Q: The target is the NifU family SUF system FeS assembly protein: MGLTRLDQLYRAVILDHSKDPRHKGQLDRVDAVMALRNPTCGDEIQVQVKLDDQGQVIQDVSFDGQGCTISMASASMMTEAIVGKSLDQVKDLYQTFSDLVQGKEPEQTEDLGDAVMLEGVRQFPSRVRCATLSWKALNKALENTGSGLDENTSEDIYD

The starting minibinder is: PPPEEFFEENPELFIYYFFYFLLMYDELDRAYKELKARGYSDEEIQRVLAEMFVEEMRKQGENEEIARLLLDFMFERVYLQ

Co-folded model of the target and the binder:
Amino acid sequence: MGLTRLDQLYRAVILDHSKDPRHKGQLDRVDAVMALRNPTCGDEIQVQVKLDDQGQVIQDVSFDGQGCTISMASASMMTEAIVGKSLDQVKDLYQTFSDLVQGKEPEQTEDLGDAVMLEGVRQFPSRVRCATLSWKALNKALENTGSGLDENTSEDIYD
Amino acid sequence: PPPEEFFEENPELFIYYFFYFLLMYDELDRAYKELKARGYSDEEIQRVLAEMFVEEMRKQGENEEIARLLLDFMFERVYLQ
């Protein structure tokens, strides 16, 4: 692989997601929401989800917040990966991404899209939480879909 | 050797040190913008950012020469293009 292609894959993709994030903002209709904060580094990400009429497919998603380049890029990549997926597919993608950044070598990473580029985070265990913060917020938001929006929808994360 | 030649021959080292660069990107970018606003030349700013990155790599026990090559490569791509 030539250096120009490596630069285009890593620099252009990861930094682009960080500086021009996809789906950043708020949804007009929210079926699930969760905000998680990493108290160690101060990163905070809120994820909002809109489901289809059957409550089975991610119709739309947004995130907002602040954090390091890795956490912001990961959130942007996540939103592109999960739109149009069923809740079971999202659960699988979360596990696959978590395994990828922890170095567990999952087999089927094609559906992660650009998020596969964050594999290198596995070499920096203290930063795995940065990469997974938005994915954890998404997972917790989806666990609450049957509870309604009047419950507590923000948490601090700890190992 | 020039950064481009080195990383063309060592793509795995490009990826490894690129992630170190990402970990420092916000700090390096803030330093660039601050120094640029104060009127420093790009050459002067590049030396400052390289010292910052190499110092961090020294603290991590990583190769300082490769770190310098990576920073110089990224500086050109991010700020000089």

A: All structures and binding outcomes here are computed predictions rather than measurements.

Q: What happens on changing the binder's phenylalanine 19 to histidine and methionine 74 to tyrosine?

A: Predicted affinity is far lower. Phe19, in binder helix 2, sits in a largely nonpolar patch formed by target Tyr10, Ile14, Leu118, Gly120, Val121 and Phe124, while Met74 in helix 4 touches target Arg11. Histidine may be too polar for that patch, but the variant cannot be placed reliably, and either replacement could be responsible.

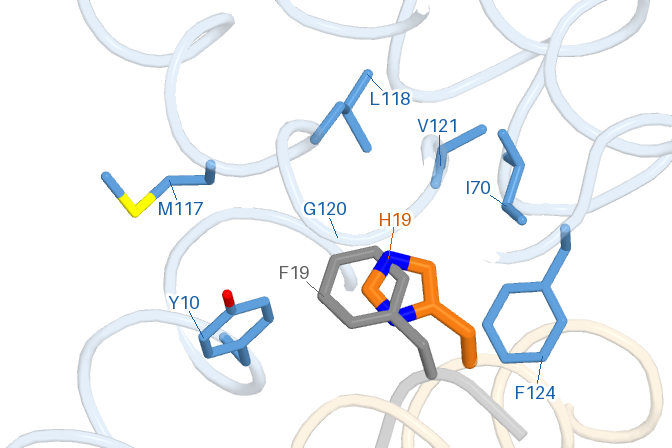
Phenylalanine 19 to histidine, with the old side chain gray, the new one orange, and target residues, including Tyr10, Leu118 and Phe124, blue. These views use one predicted model apiece and draw its polar contacts as dashes; the text goes by what most predictions agree on, which may be fewer bonds.

Q: How about phenylalanine 19 to tyrosine with leucine 22 to phenylalanine?

A: This ranks far worse than the starting baseline. Binder Leu22, a turn along from Phe19, originally rests against target Ile14 and Thr69. An added hydroxyl and a bulkier neighbor might crowd this region, though there is no dependable model of the new contacts.

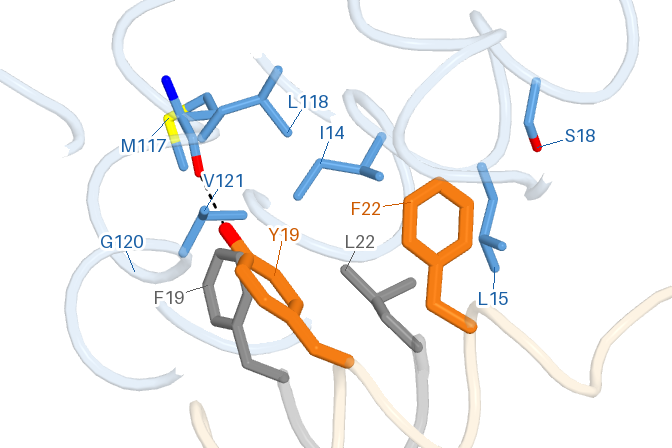
Phenylalanine 19 to tyrosine and leucine 22 to phenylalanine, near target Ile14, Leu15, Leu118 and Val121.

Q: And tyrosine 16 to leucine with arginine 77 to glutamate?

A: The pair is predicted to diminish binding. Binder position 16 trades target Gln123 for Phe124. In helix 4, Arg77's salt bridge to target Asp7 gives way to one between Glu77 and target Arg11, while binder Phe14 and Phe73 lose target Leu3. The new charge pair apparently fails to offset the losses.

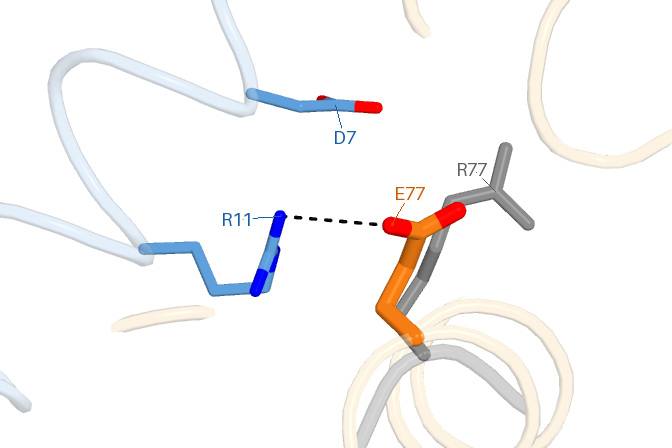
Arginine 77 to glutamate, beside target Asp7 and Arg11.

Q: What comes of proline 11 to leucine and phenylalanine 18 to glutamine?

A: They are predicted to be strongly deleterious. In binder helix 2, Pro11 only grazes target Leu6, whereas Phe18 lies against target Tyr10 and Arg11. Polar glutamine may cover that ring and arginine's carbon stem poorly, but no reliable binding arrangement emerges to check this.

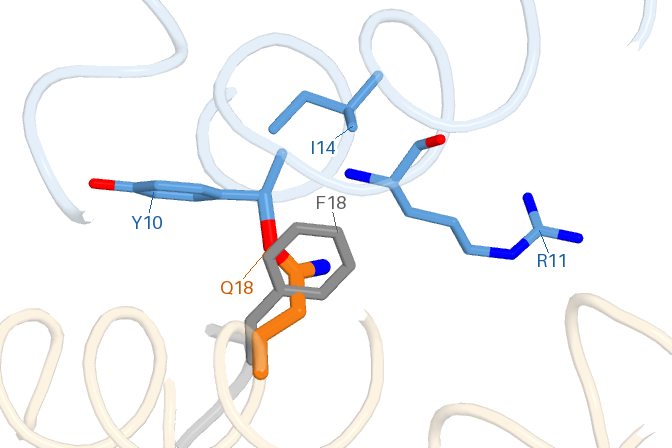
Phenylalanine 18 to glutamine, with target Tyr10, Arg11 and Ile14.

Q: What about isoleucine 15 to tyrosine and tyrosine 25 to isoleucine?

A: The modelled interface deteriorates. Binder Ile15 touches target Leu6 and Tyr10, but Tyr15 keeps only Tyr10. Farther along helix 2, Ile25 retains target Leu15 and gains Thr69, yet loses tyrosine's packing and hydrogen bond with Lys19. Binder Glu8 also loses its hydrogen bond to the target backbone, so several losses may contribute.

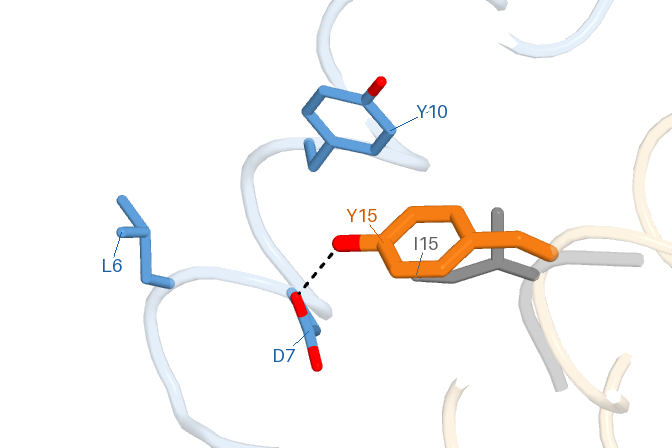
Isoleucine 15 to tyrosine, near target Leu6, Asp7 and Tyr10.

Q: How do glutamate 12 to lysine and leucine 23 to isoleucine fare?

A: Predicted affinity is higher, and both enter the baseline. Both sit in binder helix 2, where position 12 has no lasting target contact before or after. Ile23 keeps leucine's contacts with target Phe124 and Arg127 but drops Ile70. The contacts do not explain the gain, and neither replacement can be credited alone.

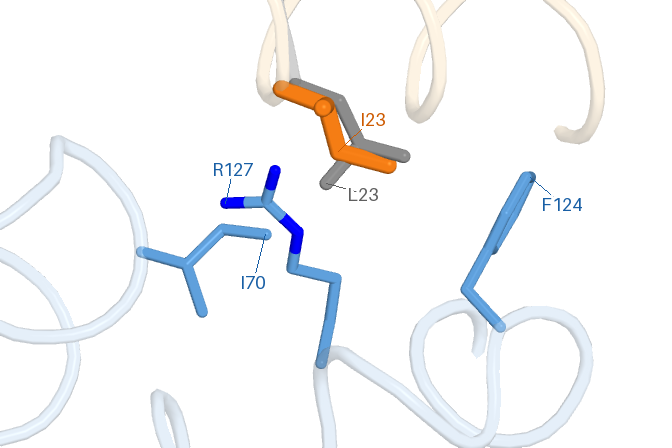
Leucine 23 to isoleucine, with target Ile70, Phe124 and Arg127.

Q: From that baseline, what about phenylalanine 19 to aspartate with leucine 22 to phenylalanine?

A: The variant ranks far worse. The binder shifts, and Asp19 forms a salt bridge with target Arg11 and a hydrogen bond with Gln123, keeping only Gly120 of the ring's partners. Binder Phe22 keeps target Ile14 and exchanges Leu15 for Thr69, Ile70 and Leu118. These gains seem a poor substitute for a ring in the nonpolar patch.

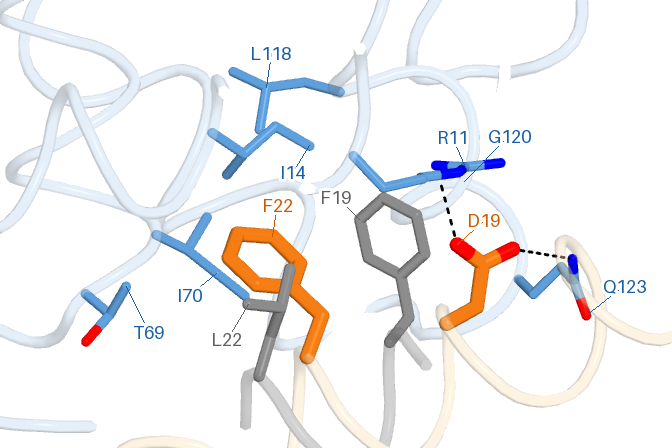
Phenylalanine 19 to aspartate and leucine 22 to phenylalanine, among target Arg11, Ile14, Ile70 and Gln123.

Q: And glutamate 8 to aspartate with isoleucine 23 to tyrosine?

A: Together they are predicted to diminish binding sharply. In binder helix 1, the shorter Asp8 preserves packing and a backbone hydrogen bond with target Leu3 but loses Gly2. Binder Tyr23 keeps target Arg127, while both it and binder Tyr16 part from target Phe124. Uncovering that aromatic ring may be part of the cost.

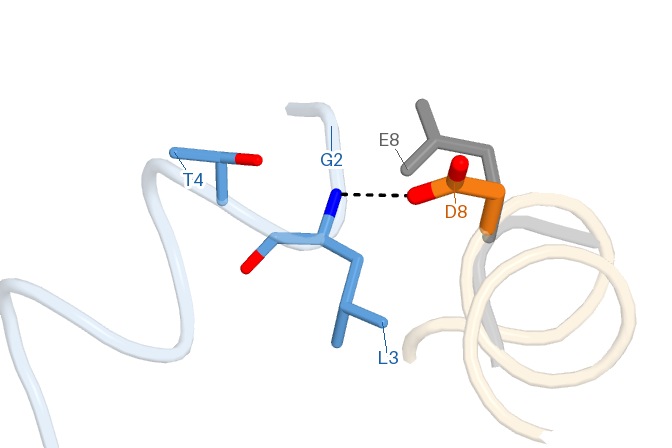
Glutamate 8 to aspartate, beside target Gly2, Leu3 and Thr4.

Q: What do isoleucine 15 to leucine and phenylalanine 19 to isoleucine do?

A: The modelled interface deteriorates badly. The binder moves, with Leu15 leaving target Leu6 and Tyr10 to brush Met117, Glu119 and Gly120. Binder Ile19 holds target Gly120, Val121 and Phe124 but misses Tyr10 and Leu118. Both replacements are nonpolar, which suggests that shape matters as well as hydrophobicity.

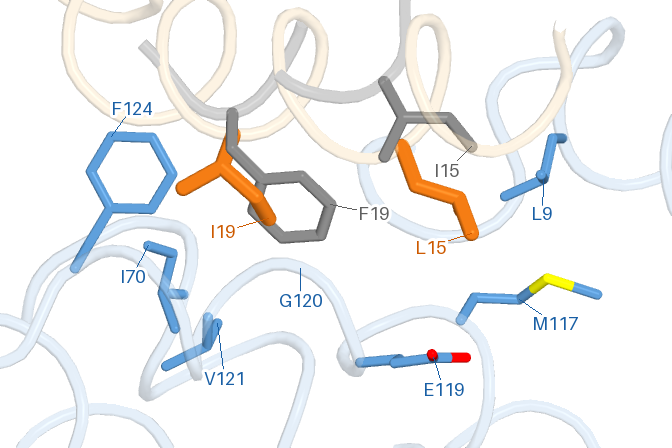
Phenylalanine 19 to isoleucine and isoleucine 15 to leucine, near target Met117, Gly120, Val121 and Phe124.

Q: How about glutamine 60 to glutamate and phenylalanine 73 to leucine?

A: They are predicted to be neutral, so the baseline stays. Position 60, in binder helix 3, makes no persistent target contact either way. In helix 4, Phe73 meets target Leu3 and Asp7, whereas Leu73 only skims Leu3. That ring appears dispensable, at least in this pairing.

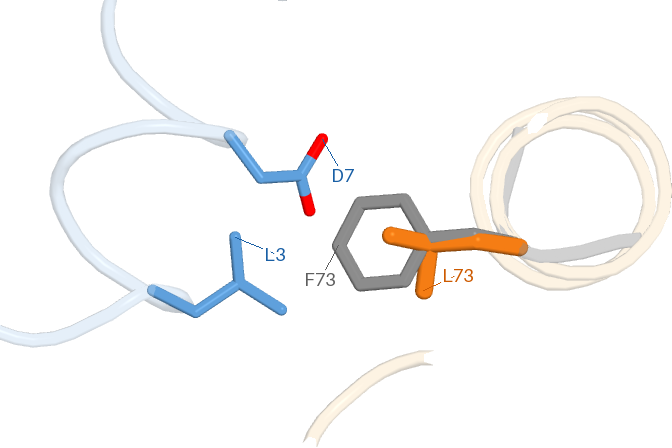
Phenylalanine 73 to leucine, with target Leu3 and Asp7.

Q: What follows from phenylalanine 18 to isoleucine and tyrosine 20 to lysine?

A: The modelled interface improves, and both join the baseline. Binder Ile18 still meets target Tyr10 and Arg11, and binder Lys20 still leans on target Phe124, presumably through its carbon chain. Nearby, binder Phe19 gains target Ile14, while binder Phe21 and Leu22 gain target Arg11. Removing two bulky rings may let helix 2 settle more snugly, though their separate effects are unknown.

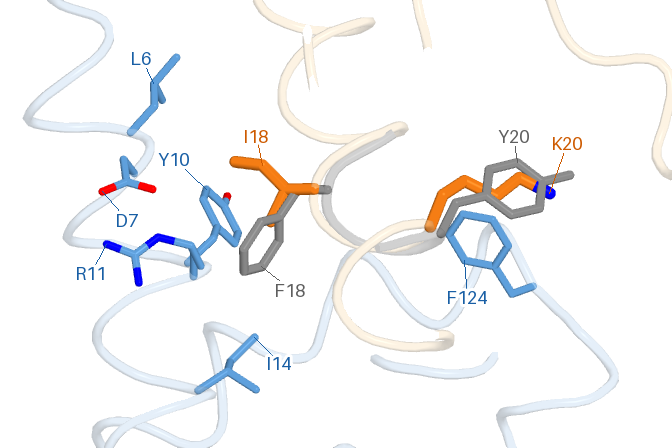
Phenylalanine 18 to isoleucine and tyrosine 20 to lysine, with target Tyr10, Arg11, Ile14 and Phe124.

Q: And phenylalanine 14 to tyrosine with isoleucine 18 to phenylalanine?

A: Predicted affinity is about the same, and neither is kept. In binder helix 2, Tyr14 retains target Leu3 and Leu6 and turns packing against Asp7 into a hydrogen bond. The restored Phe18 adds target Ile14, but binder Phe21 and Leu22 lose target Arg11. Gains and losses plausibly cancel.

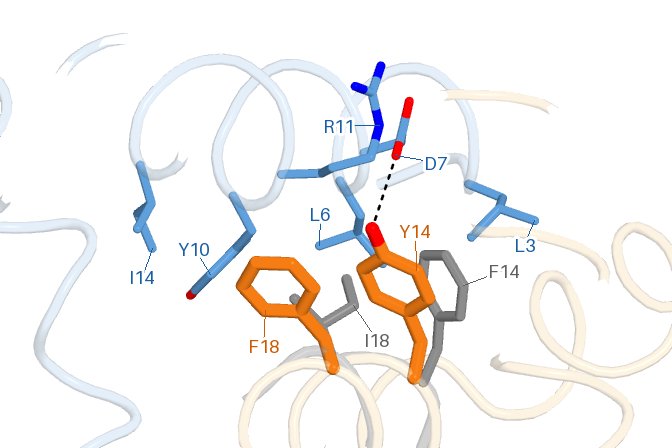
Phenylalanine 14 to tyrosine and isoleucine 18 to phenylalanine, along target Leu3, Asp7, Tyr10 and Arg11.

Q: What about tyrosine 16 to isoleucine and lysine 20 to tyrosine?

A: This variant ranks far worse. In the baseline, binder Tyr16 covers target Gln123 and Phe124, and binder Lys20 shares Phe124. The new contacts are too uncertain to describe. Since earlier baselines carry Tyr20, suspicion falls on losing the ring at 16, although the surrounding sequence differs.

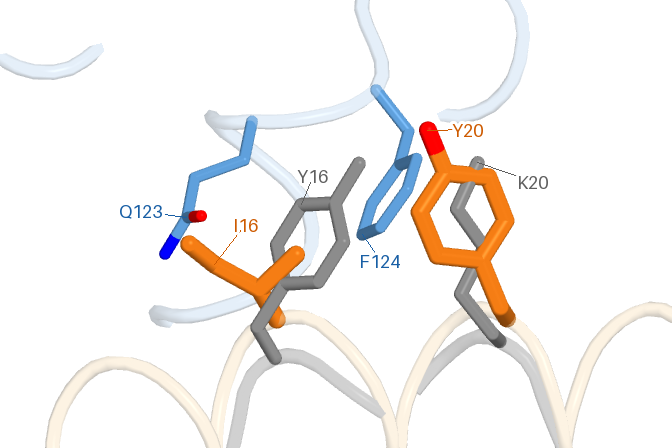
Tyrosine 16 to isoleucine and lysine 20 to tyrosine, beside target Gln123 and Phe124.

Q: How does phenylalanine 14 to tyrosine fare with phenylalanine 19 to valine?

A: Predicted affinity is much lower. Binder Tyr14 keeps its partners and adds a hydrogen bond to target Asp7, but Val19 reaches only target Gly120 and Phe124, giving up Tyr10, Ile14, Ile70, Leu118 and Val121. As Tyr14 also appears in a neutral variant, the likelier cause is that valine underfills the patch.

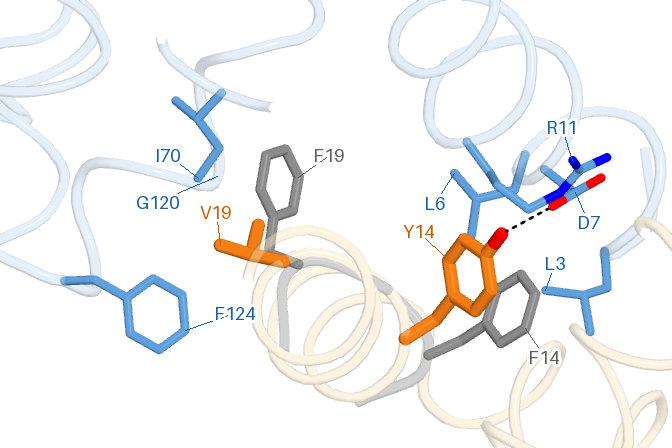
Phenylalanine 19 to valine and phenylalanine 14 to tyrosine, with target Leu3, Asp7, Gly120 and Phe124.

Q: And phenylalanine 14 to tryptophan with valine 78 to tyrosine?

A: The pair is predicted to be highly deleterious. Despite its size, binder Trp14 touches only target Leu3, losing Leu6 and Asp7. In helix 4, Tyr78 keeps target Arg11 and adds Leu15, but binder Ile18, Phe21 and Leu22 all lose that arginine. The extra bulk may disturb how helix 2 sits.

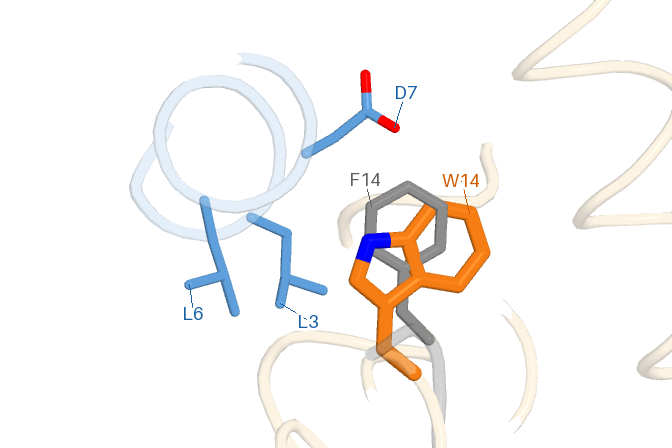
Phenylalanine 14 to tryptophan, near target Leu3, Leu6 and Asp7.

Q: What happens with phenylalanine 7 to valine and phenylalanine 19 to asparagine?

A: It ranks far worse than the baseline. Phe7, in binder helix 1, normally rests on target Leu3, and Phe19 fills the nonpolar patch. Small, polar asparagine seems ill suited there, but without a trustworthy model of the complex, that remains an inference.

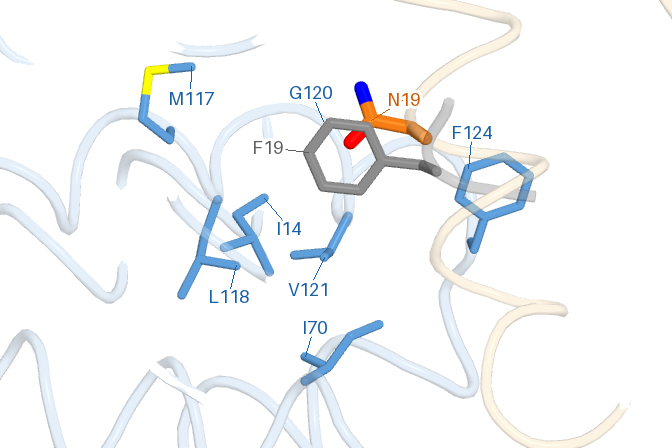
Phenylalanine 19 to asparagine, among target Ile14, Ile70, Leu118 and Phe124.

Q: How about phenylalanine 7 to isoleucine and leucine 22 to methionine?

A: They are predicted to diminish binding. Binder Ile7 still touches target Leu3, and binder Met22 keeps leucine's contacts with target Arg11, Ile14 and Leu15. With the same partners throughout, the contacts leave this decline unexplained.

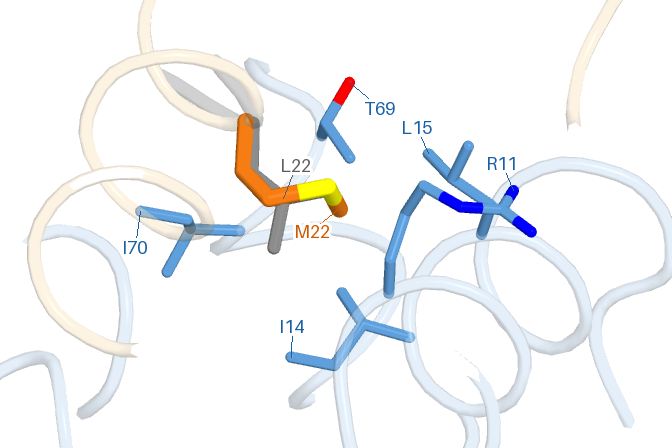
Leucine 22 to methionine, with target Arg11, Ile14 and Leu15.

Q: Which design ranks best overall?

A: It combines glutamate 12 to lysine, phenylalanine 18 to isoleucine, tyrosine 20 to lysine and leucine 23 to isoleucine, all in helix 2. It ranks far better than the start, and its interface is modelled with confidence.

Its sequence is: PPPEEFFEENPKLFIYYIFKFLIMYDELDRAYKELKARGYSDEEIQRVLAEMFVEEMRKQGENEEIARLLLDFMFERVYLQ

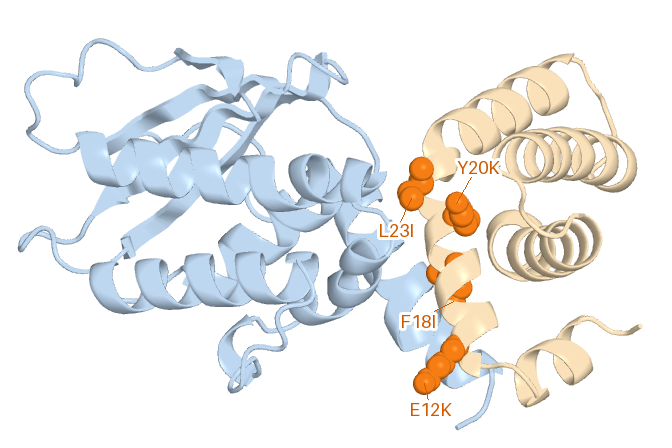
The whole final complex, with the target pale blue, the binder pale orange, and side chains that differ from the start as orange spheres.

Q: What does this target want from a binder?

A: The predictions favor a closely fitting, largely nonpolar face on helix 2, centered on Phe19 in the patch spanning target Tyr10, Ile14, Ile70, Leu118, Gly120, Val121 and Phe124. Every variant replacing that ring ranks far worse, although each carries a second replacement.

Around it, they favor binder Phe14, or perhaps tyrosine, against target Leu3, Leu6 and Asp7, and binder Tyr16 against target Gln123 and Phe124. Branched aliphatic side chains suit binder positions 15, 18, 22 and 23, with Ile18 favored alongside Lys20, and Ile23 alongside Lys12. At the edges, the best model keeps binder Phe7 on target Leu3, binder Tyr25 on target Leu15 and Lys19, and binder Asp26 hydrogen bonded to target Thr69.

With the caution that all replacements come in pairs, the predictions argue against polar or smaller side chains at binder position 19, aliphatic ones at 16, tryptophan at 14, and aromatic rings at 15, 22 or 23. They also disfavor gaining a salt bridge at the expense of nonpolar packing.